Nanobody substitutions against a cupin domain

The target is a cupin domain-containing protein from Hyphomicrobiales, possibly one domain of it: MAPMSELDIEVSKTLREEIANANRRVGQTLVSESDLVKIWHINLAPGERFGFHRHELDYCWIALTSGCSRSMYSDGNAVDTEYKPGDCRVFAFADDEAIVHDLTNIGETNLAFTTIEFKGSLIPENSALA

The starting binder is a nanobody (VHH): QVQLVESGGGLVQPGGSLRLSCAASGFRSRFINAMDMGWFRQAPGQGLEAVAAIIYNGISTYYADSVKGRFTISRDNSKNTLYLQMNSLRAEDTAVYYCAAGQGIRLSSGRSYQYWGQGTLVTVSS

Predicted complex (target, then binder):
């Protein structure tokens, strides 16, 4: 809104095509999979970009390194995040909710994560948020 | 749609106190408590300044040096509400205060936040 008016980021035609074709690989390497979870690794050199990908499963990420990232979202917004090892966040989606975004290492050192996708929903049916 | 609505601003004398509130609603996910939240302020003619941040589960809080010891950020996830208790107010605290939600792991810049309120004015003046 008003304090972010100068962050008006316009999605290009090339990026629209990438977003439309975004795959469900939410990391660079699928390192483990069971009936319950998929576990991925990401390791980005300085300046390296992991392209648009689609999160439909509930998931979390765990930072393995310090560093800084920039993620562009499919709505054109961009978010910068600073990490320390062990930082983590959990995402749970309502029906048909998804996140489509990319991830760029904007720092000067390697940026690495473990990402865990959960094959079952983490949202309790009687969530107080509703 | 996601909305953040601030309230509690107003005119107060130096040394006084105010409590700001930010009501969050309309998240497509049912879990506002997956969002880090923060308070920012902008004085006339100045840039946006991060004031305080609180992580999604309320455990860690962070403050700008200019407000440490005077301001307290808190959140009540059962009410989907963020608070800023402002004590010992000074003239330089005069600003429009904004509530924000996103991935502000620490005292992060506004670039870490996806959702913003429209602001509430705090004026500290005799």

The site consists mostly of target strands, with adjoining loops. At the start, binder Asp36 (CDR1) and Tyr56 (CDR2) meet target Arg89, while CDR3 contacts target Trp61 and residues from Val79 to Phe91. Numbering is sequential along each chain and follows no antibody scheme. Every structure and binding effect described here is computed rather than measured.

Each candidate makes substitutions in the parent, the best binder so far.

1. What does aspartate in place of Ile55, in CDR2, do? Result: The candidate ranks higher and becomes the parent. Isoleucine only grazes target Arg89, and aspartate has no steady contact in this model. Attraction to the nearby positive charge may help, but the contacts alone do not explain the gain.

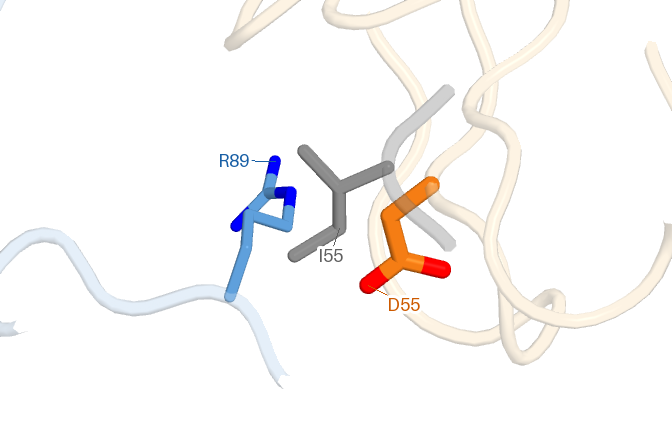
Aspartate in place of Ile55 near target Arg89, with the old side chain gray, the new one orange and target residues blue. In every panel, a dashed line is a polar contact in that particular model; the text goes by what most predictions agree on, which may be fewer bonds.

2. How does asparagine in place of Arg28, in CDR1, fare? Result: It comes out behind in the prediction. A salt bridge to target Asp96 gives way to packing against Glu97, and binder Arg30 leaves target Leu129. These losses may outweigh new contacts from binder Asp55 and Ile105 to target Arg89.

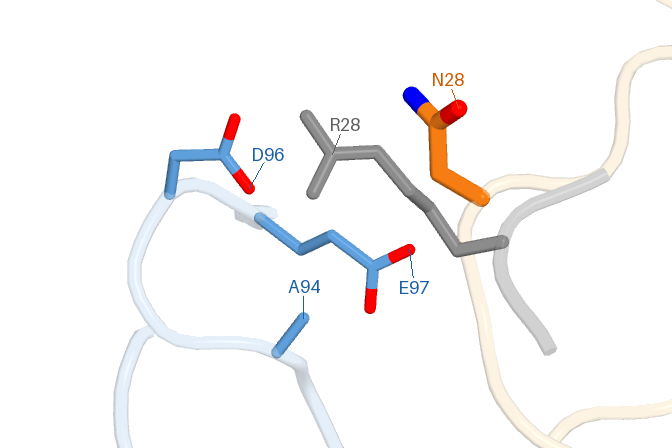
Asparagine in place of Arg28, with target Ala94, Asp96 and Glu97.

3. What about serine in place of Arg28, with leucine in place of Ile105 in CDR3? Result: The modelled interaction gets stronger, and both are kept. Ser28 trades the bridge to target Asp96 for hydrogen bonds to Glu97. Leucine, branching farther from the backbone, retains target Trp61 and Thr81 and adds Tyr83, Asp87 and Arg89. The pose also shifts, bringing binder Phe31 against target Phe93, and neither substitution can take sole credit.

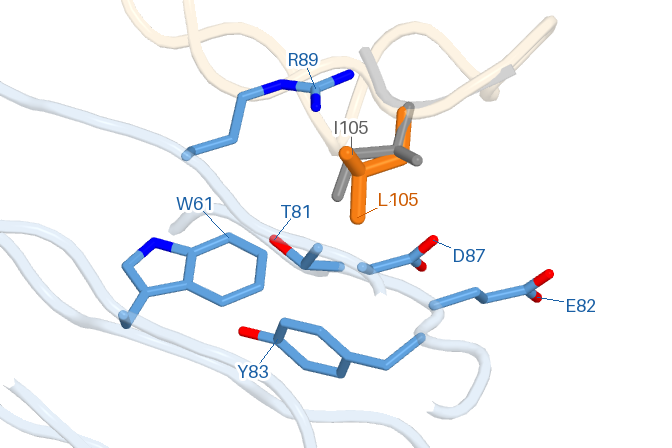
Leucine in place of Ile105, with target Trp61, Thr81, Tyr83, Asp87 and Arg89.

4. What follows from methionine in place of Arg106, in CDR3? Result: The candidate ranks far lower, with no reliably placed complex. Arginine forms a salt bridge with target Asp87 and a hydrogen bond to the Glu82 backbone. Methionine's neutral side chain probably cannot replace this polar anchoring, although it removes a like charge near target Lys84.

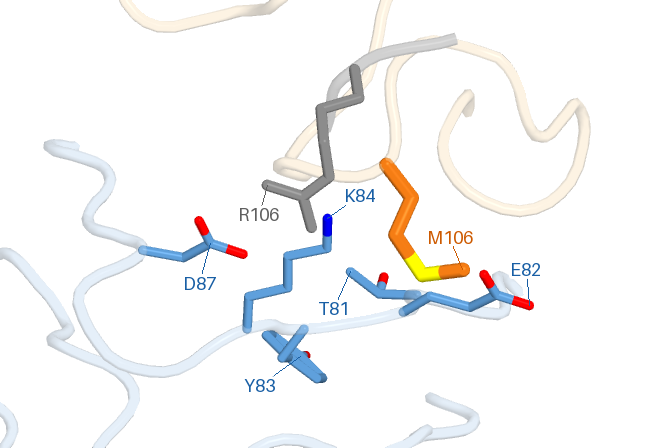
Methionine in place of Arg106, overlaid on the parent's pose, with target Glu82, Lys84 and Asp87.

5. How do asparagine in place of Asp36 and proline in place of Leu105 compare? Result: They are far inferior by the score, and the binder's position becomes uncertain. Asparagine lacks the charge that pairs with target Arg89, while proline constrains the backbone where leucine packs broadly. Either could be responsible.

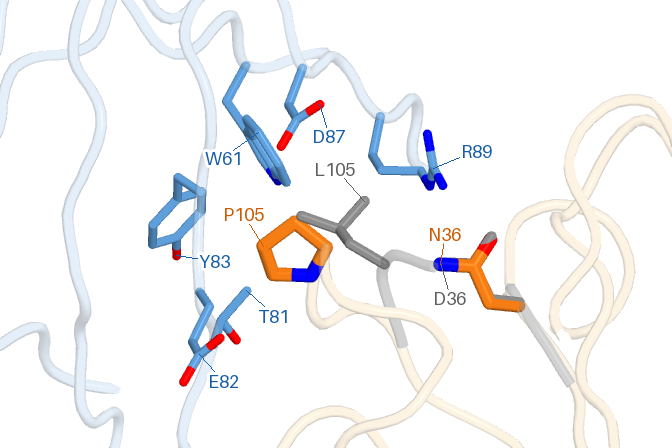
Asparagine in place of Asp36 and proline in place of Leu105, on the parent's pose, with target Trp61, Tyr83 and Arg89.

6. What happens with arginine in place of Ser28 and asparagine in place of Ala34, both in CDR1? Result: The pair comes out ahead in the prediction and is carried forward. Where alanine only brushes the surface, Asn34 rests against target Phe91 and hydrogen-bonds to the Ala92 backbone. Arg28 gives up serine's hydrogen bonds to target Glu97. The contacts suggest the new amide helps, but no candidate isolates it.

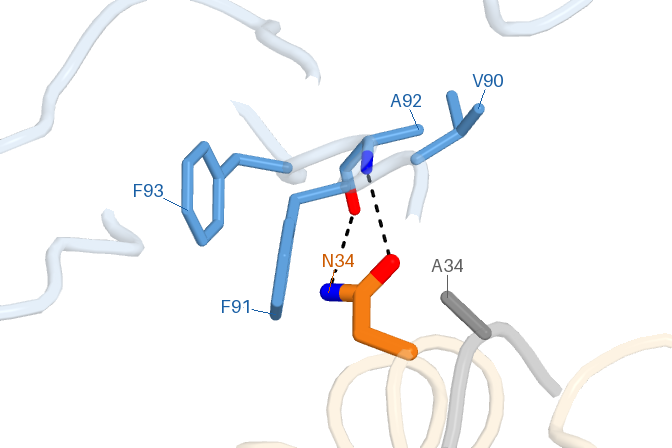
Asparagine in place of Ala34, with target Val90 through Phe93.

7. What do asparagine in place of Asp55 and phenylalanine in place of Tyr113, in CDR3, do? Result: The candidate ranks far lower and has no dependable pose. The parent's Asp55 now forms a salt bridge with target Arg89, which asparagine cannot make, while Tyr113 lightly touches target Val79. The two effects cannot be separated here.

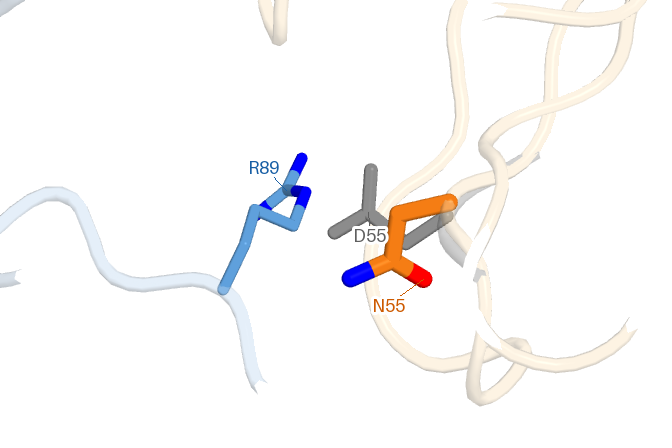
Asparagine in place of Asp55, on the parent's pose, with target Arg89.

8. And phenylalanine in place of Tyr113 alone? Result: It falls far behind in the prediction, again without a clear placement. Removing one hydroxyl is enough, so candidate 7 says little about Asp55. The faint contact with target Val79 does not explain the drop.

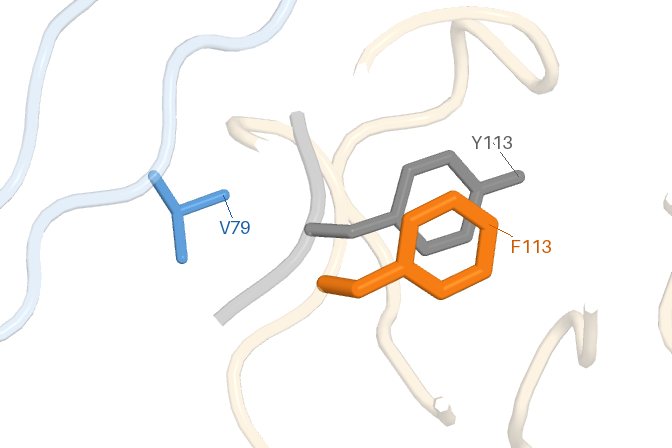
Phenylalanine in place of Tyr113, with target Val79.

9. How does threonine in place of Tyr115, in CDR3, fare? Result: The modelled interaction gets much weaker, and the pose is unresolved. Tyrosine only skims target Asp75 and Asn77, too little to explain this. Its ring may instead support the binder's loop.

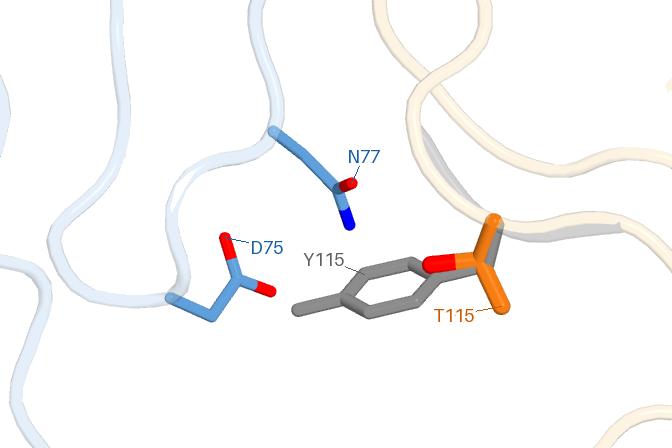
Threonine in place of Tyr115, on the parent's pose, with target Asp75 and Asn77.

10. What about asparagine in place of Ser112, in CDR3? Result: It is far inferior by the score, with no trustworthy pose. Serine hydrogen-bonds to the backbone of target Asp80, and the larger amide may not fit that spacing.

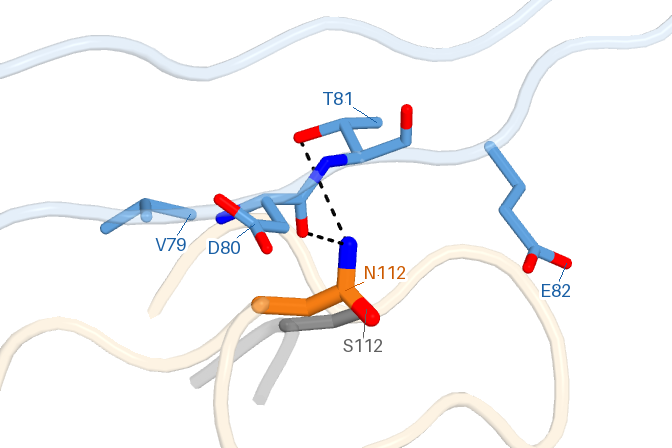
Asparagine in place of Ser112, with target Val79 through Glu82.

11. What does tryptophan in place of Asp36 do? Result: The candidate ranks far lower. The bulky, neutral ring finds no steady target contact, and the salt bridges from both binder Asp36 and Asp55 to target Arg89 disappear. This suggests that a compact acid suits the position.

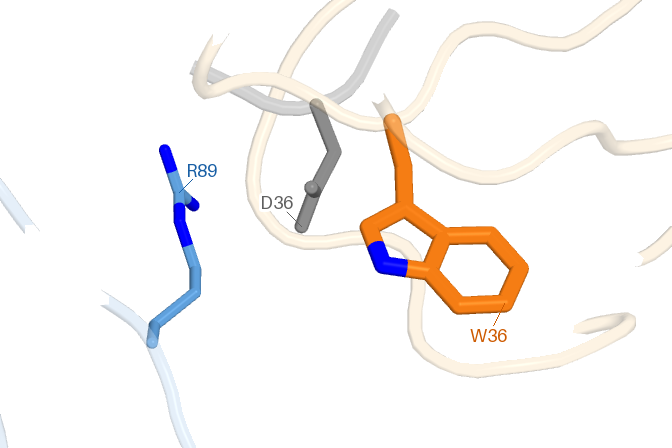
Tryptophan in place of Asp36, with target Arg89.

12. How does histidine in place of Tyr56 compare? Result: The modelled interaction gets weaker. Tyrosine lies against target Arg89 and Val90, whereas the smaller ring keeps only Arg89. Binder Asp36 also loses its packing against that arginine, so reduced contact is a plausible cause.

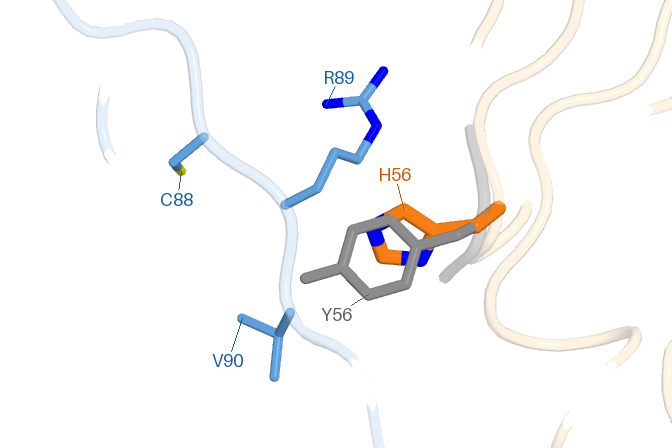
Histidine in place of Tyr56, with target Cys88, Arg89 and Val90.

13. What happens with valine in place of Tyr56 and histidine in place of Tyr115? Result: The pair comes out far behind in the prediction. Val56 keeps target Arg89 but misses Val90, His115 has no steady contact, and binder Asp55 loses its salt bridge. Either substitution could contribute.

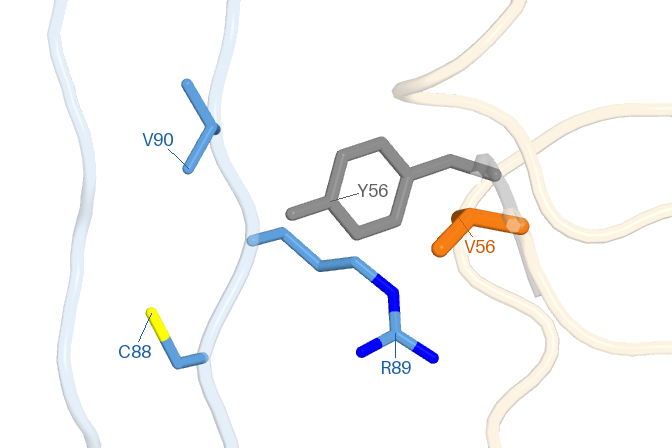
Valine in place of Tyr56, with target Cys88, Arg89 and Val90.

14. What about tyrosine in place of Asn34 with phenylalanine in place of Tyr56? Result: By the score, this candidate is far inferior. The binder shifts, neither ring holds the former contacts along target Arg89 to Ala92, and binder Arg111 loses its backbone hydrogen bond with target Asp80. Added bulk at 34 or the missing hydroxyl at 56 might be responsible.

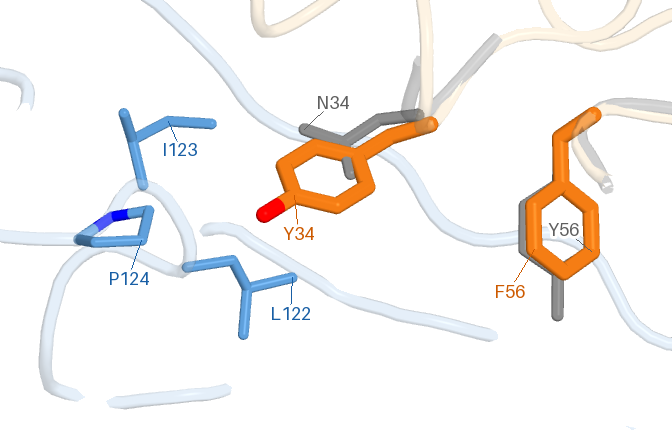
Tyrosine in place of Asn34 and phenylalanine in place of Tyr56, with the parent laid onto the new pose, near target Leu122, Ile123 and Pro124.

15. What follows from isoleucine in place of Tyr113? Result: The modelled interaction gets much weaker, and no convincing pose emerges. Tyrosine's slight contact with target Val79 again offers no explanation. Both replacements lack its hydroxyl, which may help shape CDR3.

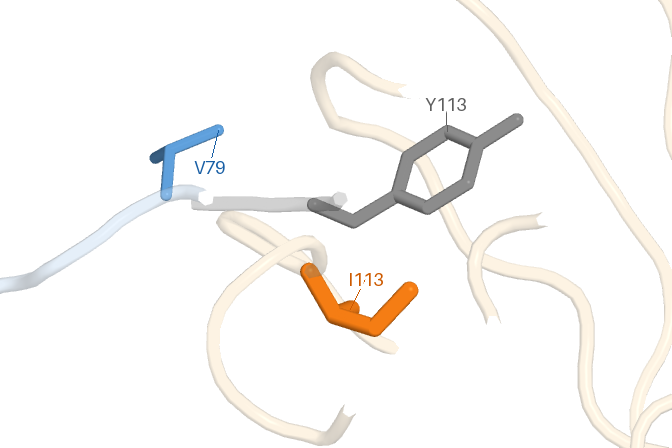
Isoleucine in place of Tyr113, with target Val79.

16. How does glutamine in place of Tyr56 fare? Result: It ranks higher and is kept. Glutamine preserves packing against target Arg89 and Val90 and adds a hydrogen bond to the Val90 backbone, while binder Gln103 gains one to target Thr81. A flexible amide seems to suit this strand, and the lower-ranked variants at 56 all lose contact with Val90.

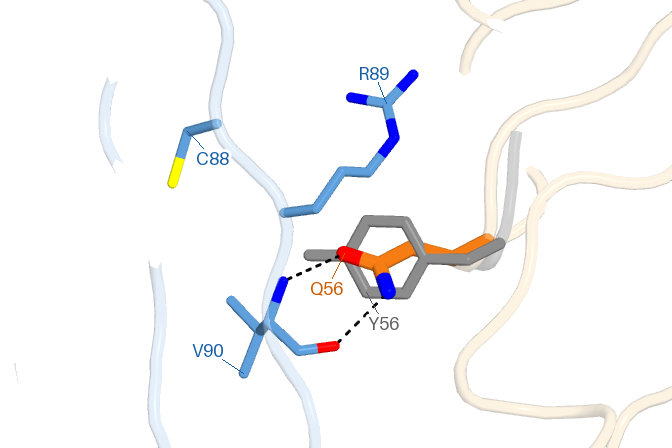
Glutamine in place of Tyr56, with target Cys88, Arg89 and Val90.

17. What do asparagine in place of Arg30, in CDR1, and phenylalanine in place of Leu105 do? Result: The candidate comes out behind in the prediction. Position 30 makes only glancing contacts before and after. Phe105 keeps most of leucine's contacts but loses target Tyr83, and binder Gln103 loses hydrogen bonds to target Trp61 and Thr81. The ring may crowd this patch, though its effect is not isolated.

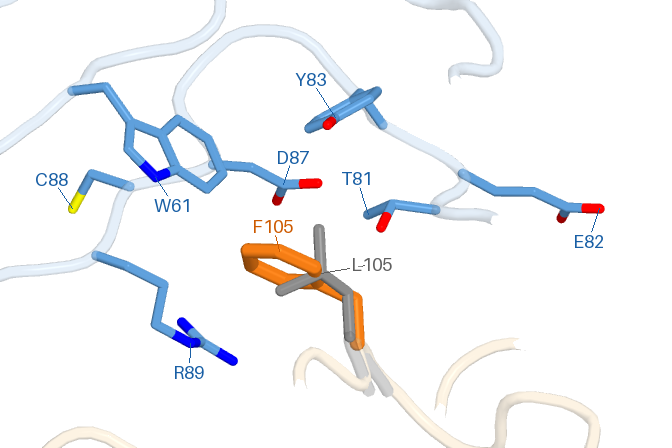
Phenylalanine in place of Leu105, with target Trp61, Thr81, Tyr83, Asp87 and Arg89.

The best design overall is candidate 16, which ranks far higher than the start and has a confidently predicted interface. It differs from the start by Asn34, Asp55, Gln56 and Leu105.

Final sequence: QVQLVESGGGLVQPGGSLRLSCAASGFRSRFINNMDMGWFRQAPGQGLEAVAAIDQNGISTYYADSVKGRFTISRDNSKNTLYLQMNSLRAEDTAVYYCAAGQGLRLSSGRSYQYWGQGTLVTVSS

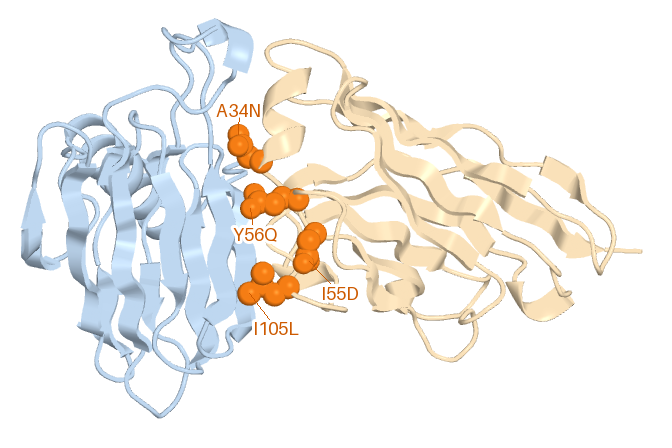
The final complex, with the target pale blue, the binder pale orange and side chains that differ from the start as orange spheres.

The predictions favor acids at binder positions 36 and 55, pairing with target Arg89, and amides at 34 and 56, hydrogen-bonding to the target backbone at Ala92 and Val90. They favor leucine at 105 beside Gln103, covering target Trp61, Thr81 and Tyr83. Binder arginines at 28, 106 and 111 meet target Asp96, Asp87 and Asp80 respectively, and a small serine at 112 bonds to the Asp80 backbone. Binder Phe31 and Gln114 add packing, though they, like Gln103 and Arg111, are never varied.

The predictions argue against removing the charge at binder 36 or 106, enlarging Ser112, or choosing a side chain at 56 that misses target Val90. They also favor keeping binder Tyr113 and Tyr115, however little those residues touch the target.